The target is a bacterial polymerase nucleotidyl transferase domain-containing protein.

Target sequence: MDKGLRGEPVIKEFKRRIEHRFPGELVRLLMFGSHARGEATADSDIDLLAVIRSEDWRRGDDIRDIGYELEIEHGLVLSTQVMSQQQYNGRKASGSTFLANVEREGIAV

Starting minibinder: VSVELIDLLEDLAAHIRRYRIYDAYAREQERDGLMTPEGRRWLRYLKDRAIRAIISTAREIIAEARR

Folding the sequences together gives this model.
Amino acid sequence: MDKGLRGEPVIKEFKRRIEHRFPGELVRLLMFGSHARGEATADSDIDLLAVIRSEDWRRGDDIRDIGYELEIEHGLVLSTQVMSQQQYNGRKASGSTFLANVEREGIAV
Amino acid sequence: VSVELIDLLEDLAAHIRRYRIYDAYAREQERDGLMTPEGRRWLRYLKDRAIRAIISTAREIIAEARR
């Protein structure tokens, strides 16, 4: 159920640009933090975790760059973390508190 | 070199990269006469935020290296 998040159109555009430039690269896009908890204010960061297939650090930069472009265009902060599927699985298996919280409170977007 | 230290160095590199993207865009807008007062304030905010993240990450790197 959509709650009319201020950043929702920008998140949709972020996902669209990733899929267009890098078809098949994005495994999951998760929102977490204050927006996922319903505690966001007008000035809150939009916290995102992008899980991607590539292990190449340059692809991580490519994904973050799209976020930076959108920040400039829309006057909001997209705080995007990028992990490969391998990193995600490894850190989850190692007991990452961060990923446990993202899995519990995060919203697939 | 620990996995934690490598992660922090990658974070630092990403913050430097975001700073450079904001700065390049701002310079392009000024050069082309397209900058607005609102745009200038926003880009300054983004650049300042990136600088603070760089400093914070550098402090974490130093702390991690001492462990």
């Amino acid at each position: 159920m959509d709650k009319g998040l201020r950043g929702e159109p920008v998140i949709k555009e972020f996902k669209r640009r990733i899929e267009h430039r890098f078809p098949g690269e994005l495994v999951r896009l998760l929102m977490f933090g204050s927006h996922a908890r319903g505690e966001a204010t007008a000035d809150s960061d939009i916290d995102l975790l992008a899980v991607i297939r590539s292990e190449d650090w340059r692809r991580g930069d490519d994904i973050r760059d799209i976020g930076y472009e959108l920040e400039i265009e829309h006057g909001l902060v997209l705080s995007t973390q990028v992990m490969s599927q391998q990193q995600y699985n490894g850190r989850k298996a190692s007991g990452s508190t961060f990923l446990a919280n993202v899995e519990r409170e995060g919203i697939a977007v | 070199v620990s996995v934690e230290l490598i992660d922090l160095l990658e974070d630092l590199a990403a913050h430097i990269r975001r700073y450079r993207i904001y700065d390049a865009y701002a310079r392009e807008q000024e050069r082309d006469g397209l900058m607005t007062p609102e745009g200038r304030r926003w880009l300054r905010y983004l650049k300042d935020r990136a600088i603070r993240a760089i400093i914070s990450t550098a402090r974490e790197i130093i702390a991690e290296a001492r462990r």

Every structure here is a prediction, and every verdict on binding was computed from those structures rather than measured.

The first mutant combined R18→L in the binder's first helix with Y45→F in its second. R18 had rested against the target's Y68 and formed a salt bridge with its E71, while Y45 only grazed the target's V77. Judged against the parent, the predicted hold on the target was far looser. No reliable bound arrangement emerged. Putting a greasy leucine beside an acidic residue may have hurt, though the substitutions were not tested apart. The starting design remained the parent.

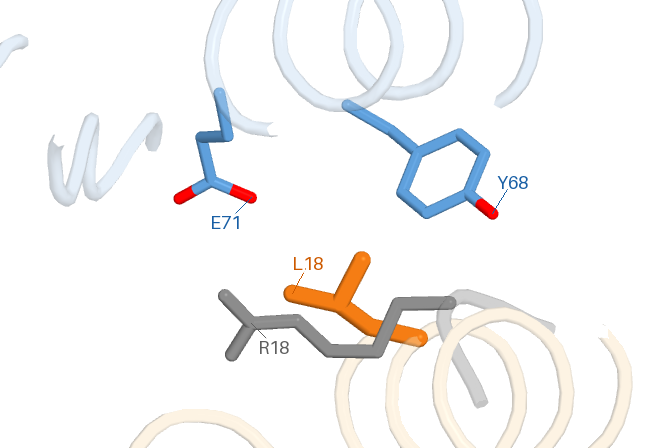
R18→L beside the target's Y68 and E71, with the old side chain in gray, the new one in orange and target residues in blue. Here and below, any dashes link polar atoms that lie close in one sampled model; the discussion ignores those that don't recur across predictions.

Next came R18→M, Y22→I and R49→L. One turn along from R18, Y22 had lain against the target's Y68 and I72 and hydrogen-bonded to its E71. On the second helix, R49 had paired with the target's D45 and touched its V77. This set amounted to a large downgrade in predicted binding. The binder found no convincing placement, plausibly because these hydrophobic side chains had nothing to offer the target's carboxylates.

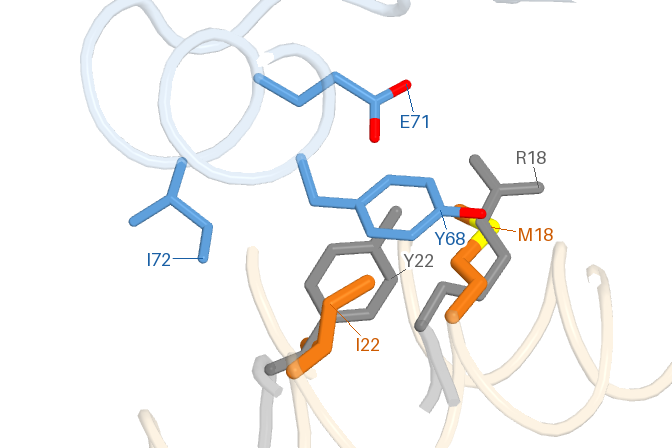
R18→M and Y22→I with the target's Y68, E71 and I72.

The third mutant carried R18→L, I21→E and R49→Y, replacing the same arginines and a first-helix isoleucine that had sat against the target's D65 and Y68. With these applied, expected binding was sharply reduced. The complex was too uncertain to read, but removing positive charges while adding a negative one near D65 would probably suit this acidic surface poorly.

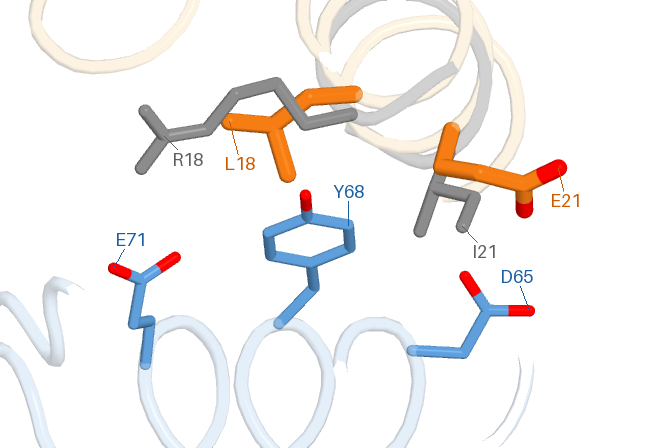
I21→E and R18→L, overlaid on the parent's pose, with the target's D65, Y68 and E71.

Y45→W and L46→A changed neighbors on the second helix, where Y45 had brushed the target's V77 and L46 had leaned on its I72. Introducing them gave no real shift in predicted binding, and the parent was kept. W45 settled against V77, while A46 had no lasting partner and the binder's L43 slipped off I72. The binder's W42 moved its hydrogen bond from the backbone of target E71 to that of G75, and the binder's R18 reached the backbone of target L78. Gains and losses may have cancelled.

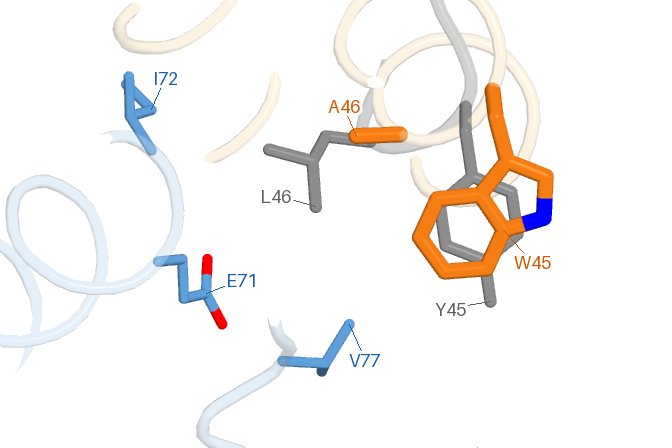
L46→A and Y45→W with the target's E71, I72 and V77.

In the mutant with I6→R, I21→L and S56→E, only I21 had been in steady contact with the target, at D65 and Y68. The binder's modelled hold was essentially unchanged, and the substitutions were not carried forward. L21 met the same target residues, while R6 and E56 stayed unengaged. A hydrophobic side chain of the same size apparently served equally well at position 21.

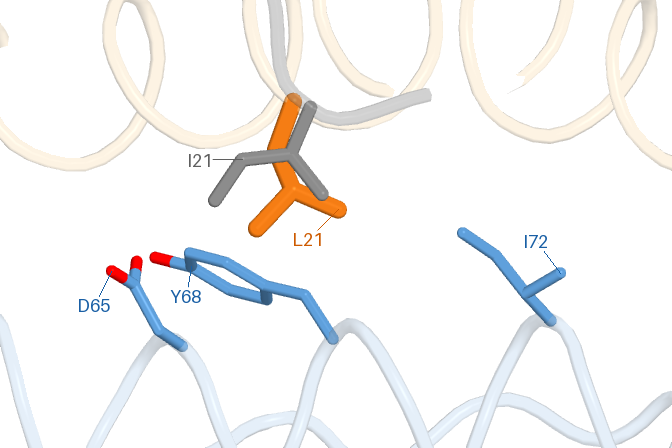
I21→L with the target's D65, Y68 and I72.

I21→N, L46→K and R49→Q altered both helices. I21 had touched the target's D65 and Y68, L46 its I72, and R49 its D45 and V77. The computed interaction was greatly weakened. The binder shifted, with N21 against target Y68, K46 bonding to target E71 and the L78 backbone, and Q49 hydrogen-bonding to target D45. Further hydrogen bonds formed near the binder's N-terminus, but its R18 came off Y68, its Y22 came off I72, and its W42 lost the bond to the E71 backbone. The new polar contacts seemingly could not replace the original fit.

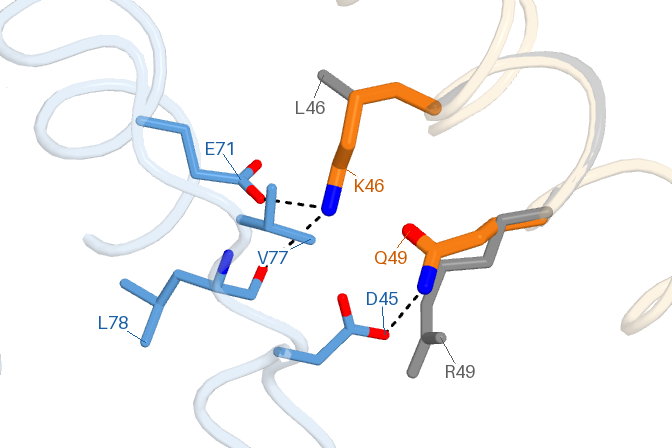
L46→K and R49→Q with the target's D45, E71, V77 and L78, the parent overlaid on the new pose.

The next mutant had E4→R, Y22→L and W42→Q. E4 had no regular partner, and Y22 had engaged the target's Y68, E71 and I72. W42, on the second helix, had covered the target loop of G75, L76 and V77 while bonding to the E71 backbone. Compared with the parent, the predicted grip was looser. L22 kept only I72, Q42 kept only G75, and R4 stayed free. The smaller side chains probably covered too little surface, even with a new salt bridge between binder E10 and target R91.

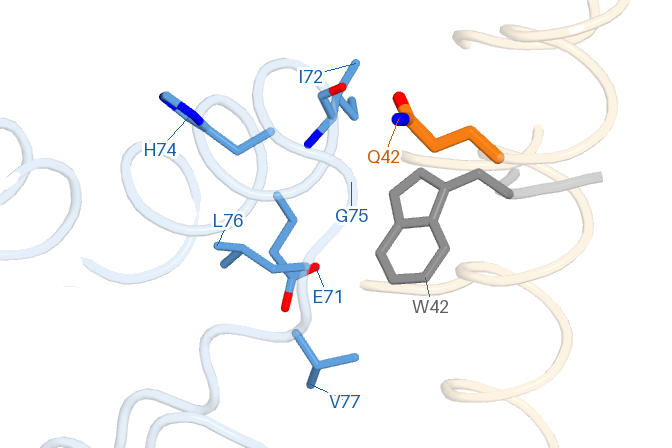
W42→Q with the target's E71, I72, H74, G75, L76 and V77.

R17→Y, R18→F and W42→T followed. On the first helix, R17 had touched the target's D61 and paired with its D65, and R18 had paired with its E71. W42 had covered the target loop. The combination counted as a severe downgrade in modelled binding. There were no trustworthy contacts to inspect, though losing charge complementarity and the broad tryptophan ring together is a plausible cause.

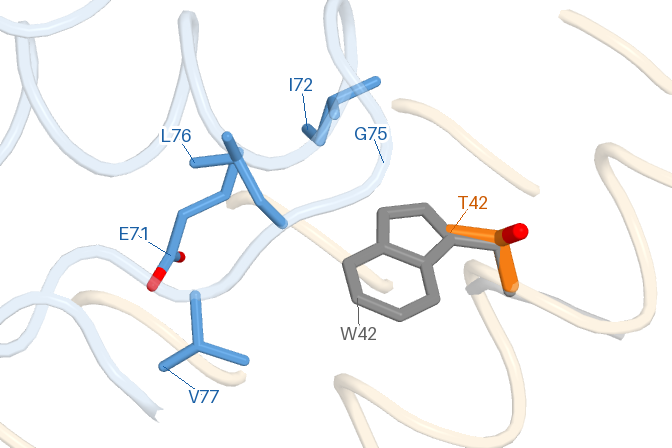
W42→T, overlaid on the parent's pose, with the target's E71, I72, G75, L76 and V77.

L46→Y and R49→Y put aromatic rings where leucine had met the target's I72 and arginine its D45 and V77. With both in place, predicted binding fell steeply. No dependable docking was found. Tyrosine may have been too bulky at 46, and at 49 it could not supply a positive charge for D45.

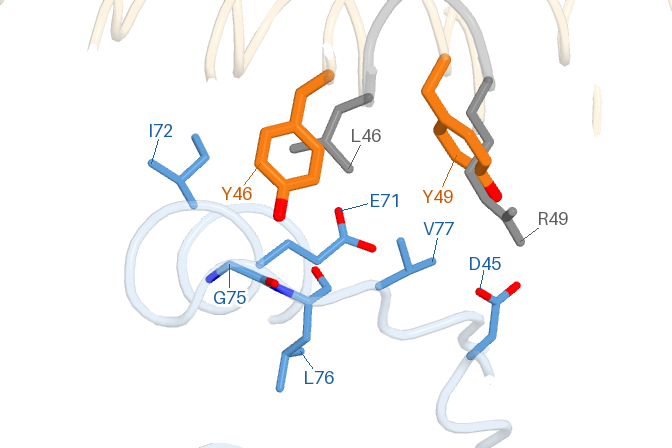
L46→Y and R49→Y with the target's D45, E71, I72, G75, L76 and V77.

Y22→I and L43→G replaced residues that had approached the target's I72 from different helices, with Y22 also reaching its Y68 and E71. Introducing them brought a large decline in computed binding. I22 held on to I72 alone, and G43 made no steady contact. Losing the tyrosine's ring and hydroxyl likely mattered, and glycine may also have destabilized the second helix.

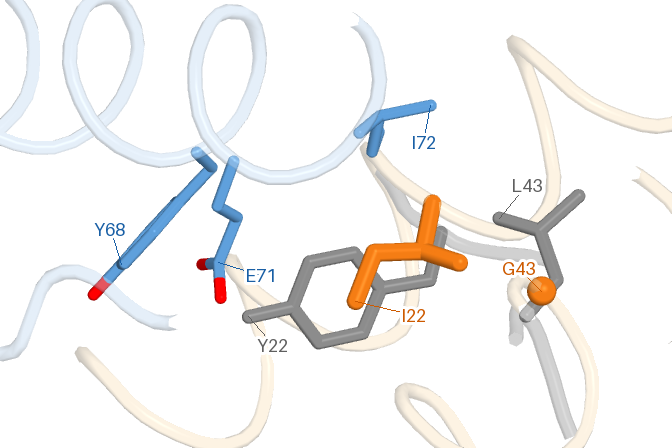
Y22→I and L43→G with the target's Y68, E71 and I72.

Another mutant joined R17→L, Y22→I and W42→Y. R17 had contacted the target's D61 and D65, Y22 the patch around its Y68, and W42 its G75 to V77 loop. The binder's predicted hold was much weaker. Its position on the target was uncertain, so contacts could not assign the blame, but keeping an aromatic ring at 42 was not enough in this company. The starting design was still the parent.

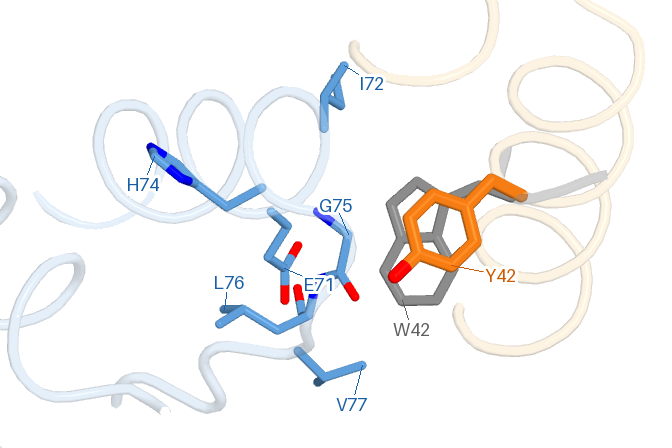
W42→Y, overlaid on the parent's pose, with the target's E71, I72, H74, G75, L76 and V77.

Y25→K and Y45→F replaced a tyrosine on each helix. Y25 had rested on the target's I72, and Y45 had only skimmed its V77. The modelled interaction was strengthened, and this mutant became the parent. K25 still lay against I72, and F45 now made fuller contact with V77. Phenylalanine may suit that hydrophobic spot better, while lysine offers a hydrocarbon stem and a positive charge near an acidic helix. Either or both could explain the gain.

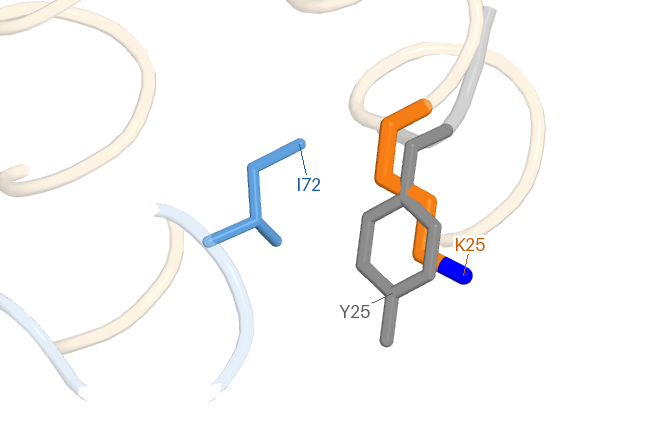
Y25→K with the target's I72.

V3→E, E10→S and R18→Q all fell in the first helix. V3 and E10 had no steady partners, whereas R18 had touched the target's Y68 and formed a salt bridge with its E71. Judged against the new parent, the predicted hold was firmer, and all three substitutions were carried forward. Q18 kept the Y68 contact without the salt bridge, and E3 and S10 stayed unengaged, so the contacts do not explain the gain. They do suggest that the salt bridge was dispensable. Earlier mutants at 18 may have suffered from their hydrophobic replacements or from the accompanying substitutions.

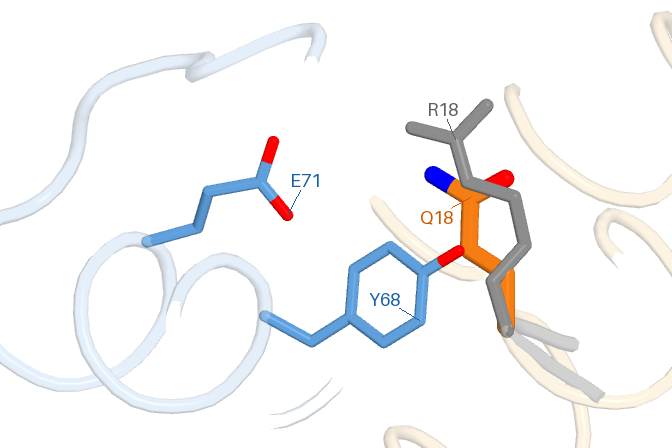
R18→Q with the target's Y68 and E71.

Then came Y22→L, W42→M and R49→K. Y22 had engaged the target's Y68, E71 and I72, W42 its E71 backbone and adjoining loop, and R49 its D45 and V77. Together they were a major downgrade to expected binding. L22 touched only Y68, and M42 met I72, G75 and L76 without the backbone bond. K49 kept the D45 salt bridge and hydrogen-bonded to target S79. The first helix gained contacts with the target's R91 and W57 but lost others with its R64 and D65. The aromatic residues may have been helping to seat the whole binder.

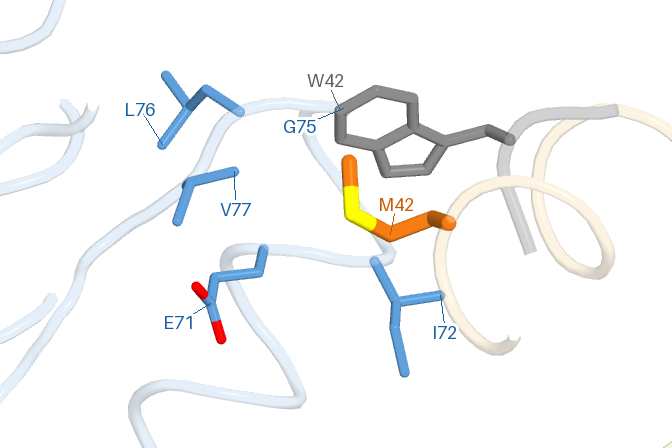
W42→M with the target's E71, I72, G75, L76 and V77.

I21→M and W42→M put methionines where isoleucine had met the target's D65 and Y68 and tryptophan had spanned its loop. With these applied, predicted binding was greatly reduced. No well-defined complex appeared. Flexible methionine probably makes a poor substitute for tryptophan's flat ring and hydrogen-bond donor, although the change at 21 may have contributed.

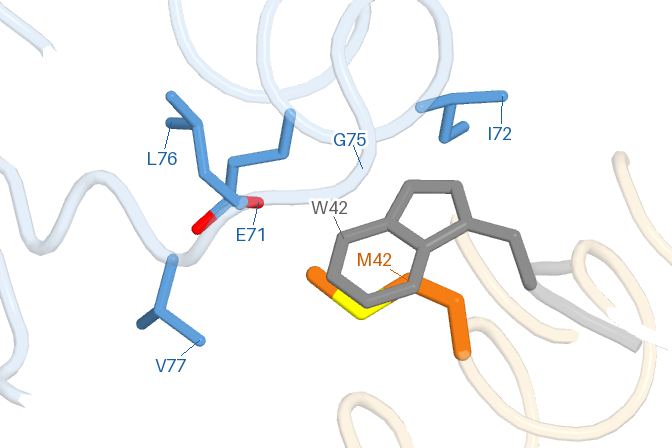
W42→M beside target residues E71, I72, G75, L76 and V77.

D7→E, A14→P and K25→Y ran along the first helix, where D7 had paired with the target's R91, A14 had touched its R64, and K25 its I72. Introducing them produced a decline in computed binding, and the parent was kept. E7 lost the salt bridge, while P14 and Y25 retained their predecessors' partners. Proline may have strained the helix, but the lost pairing and the return to tyrosine could also have played a part.

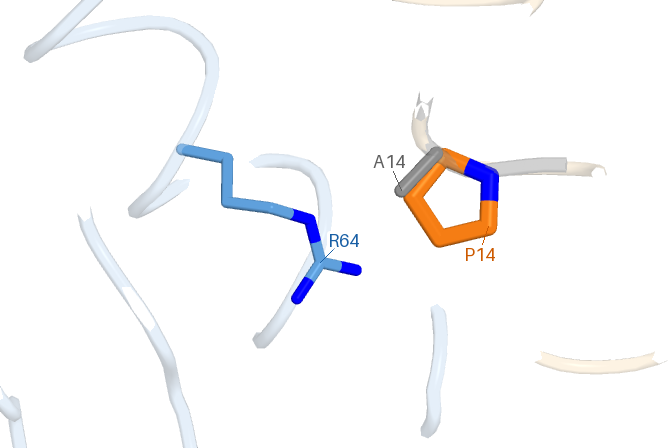
A14→P with the target's R64.

The design with the best predicted binding overall carried V3→E, E10→S, R18→Q, Y25→K and Y45→F.

Final sequence: VSEELIDLLSDLAAHIRQYRIYDAKAREQERDGLMTPEGRRWLRFLKDRAIRAIISTAREIIAEARR

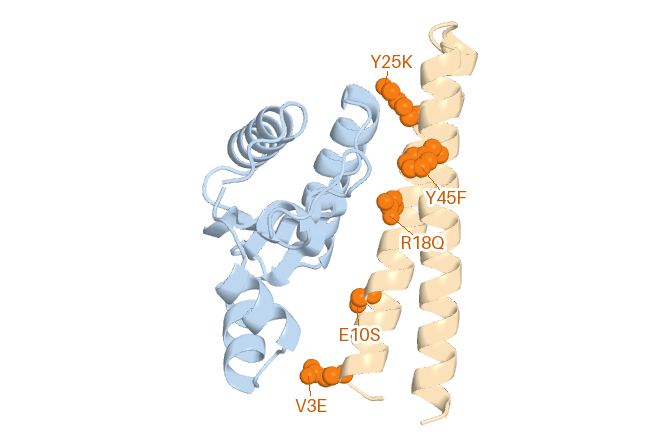
The whole final complex, with the target in pale blue, the binder in pale orange and side chains that differ from the start as orange spheres.

For this target, the predictions favor a binder with aromatic residues at the heart of the interface: Y22 against the target's Y68, E71 and I72, and W42 across its G75 to V77 loop. Every mutant that replaced either fared worse, though always alongside other substitutions. Around them, the models favor isoleucine or leucine at binder position 21 and retain L43 and L46 against target I72, with alanine tolerated at 46 when paired with W45. K25 and F45 were favored as a pair.

At the edges, the best-predicted binder matches charges, with R17 facing target D65, R49 facing target D45, and D7 facing target R91. Binder position 18 appears to need no charge, since glutamine served against target Y68. The predictions argue against combinations that trade the interface arginines for hydrophobic or aromatic residues, shrink the side chains at 22 or 42, put a polar residue at 21 or lysine or tyrosine at 46, or bring glycine or proline into the contacting helices.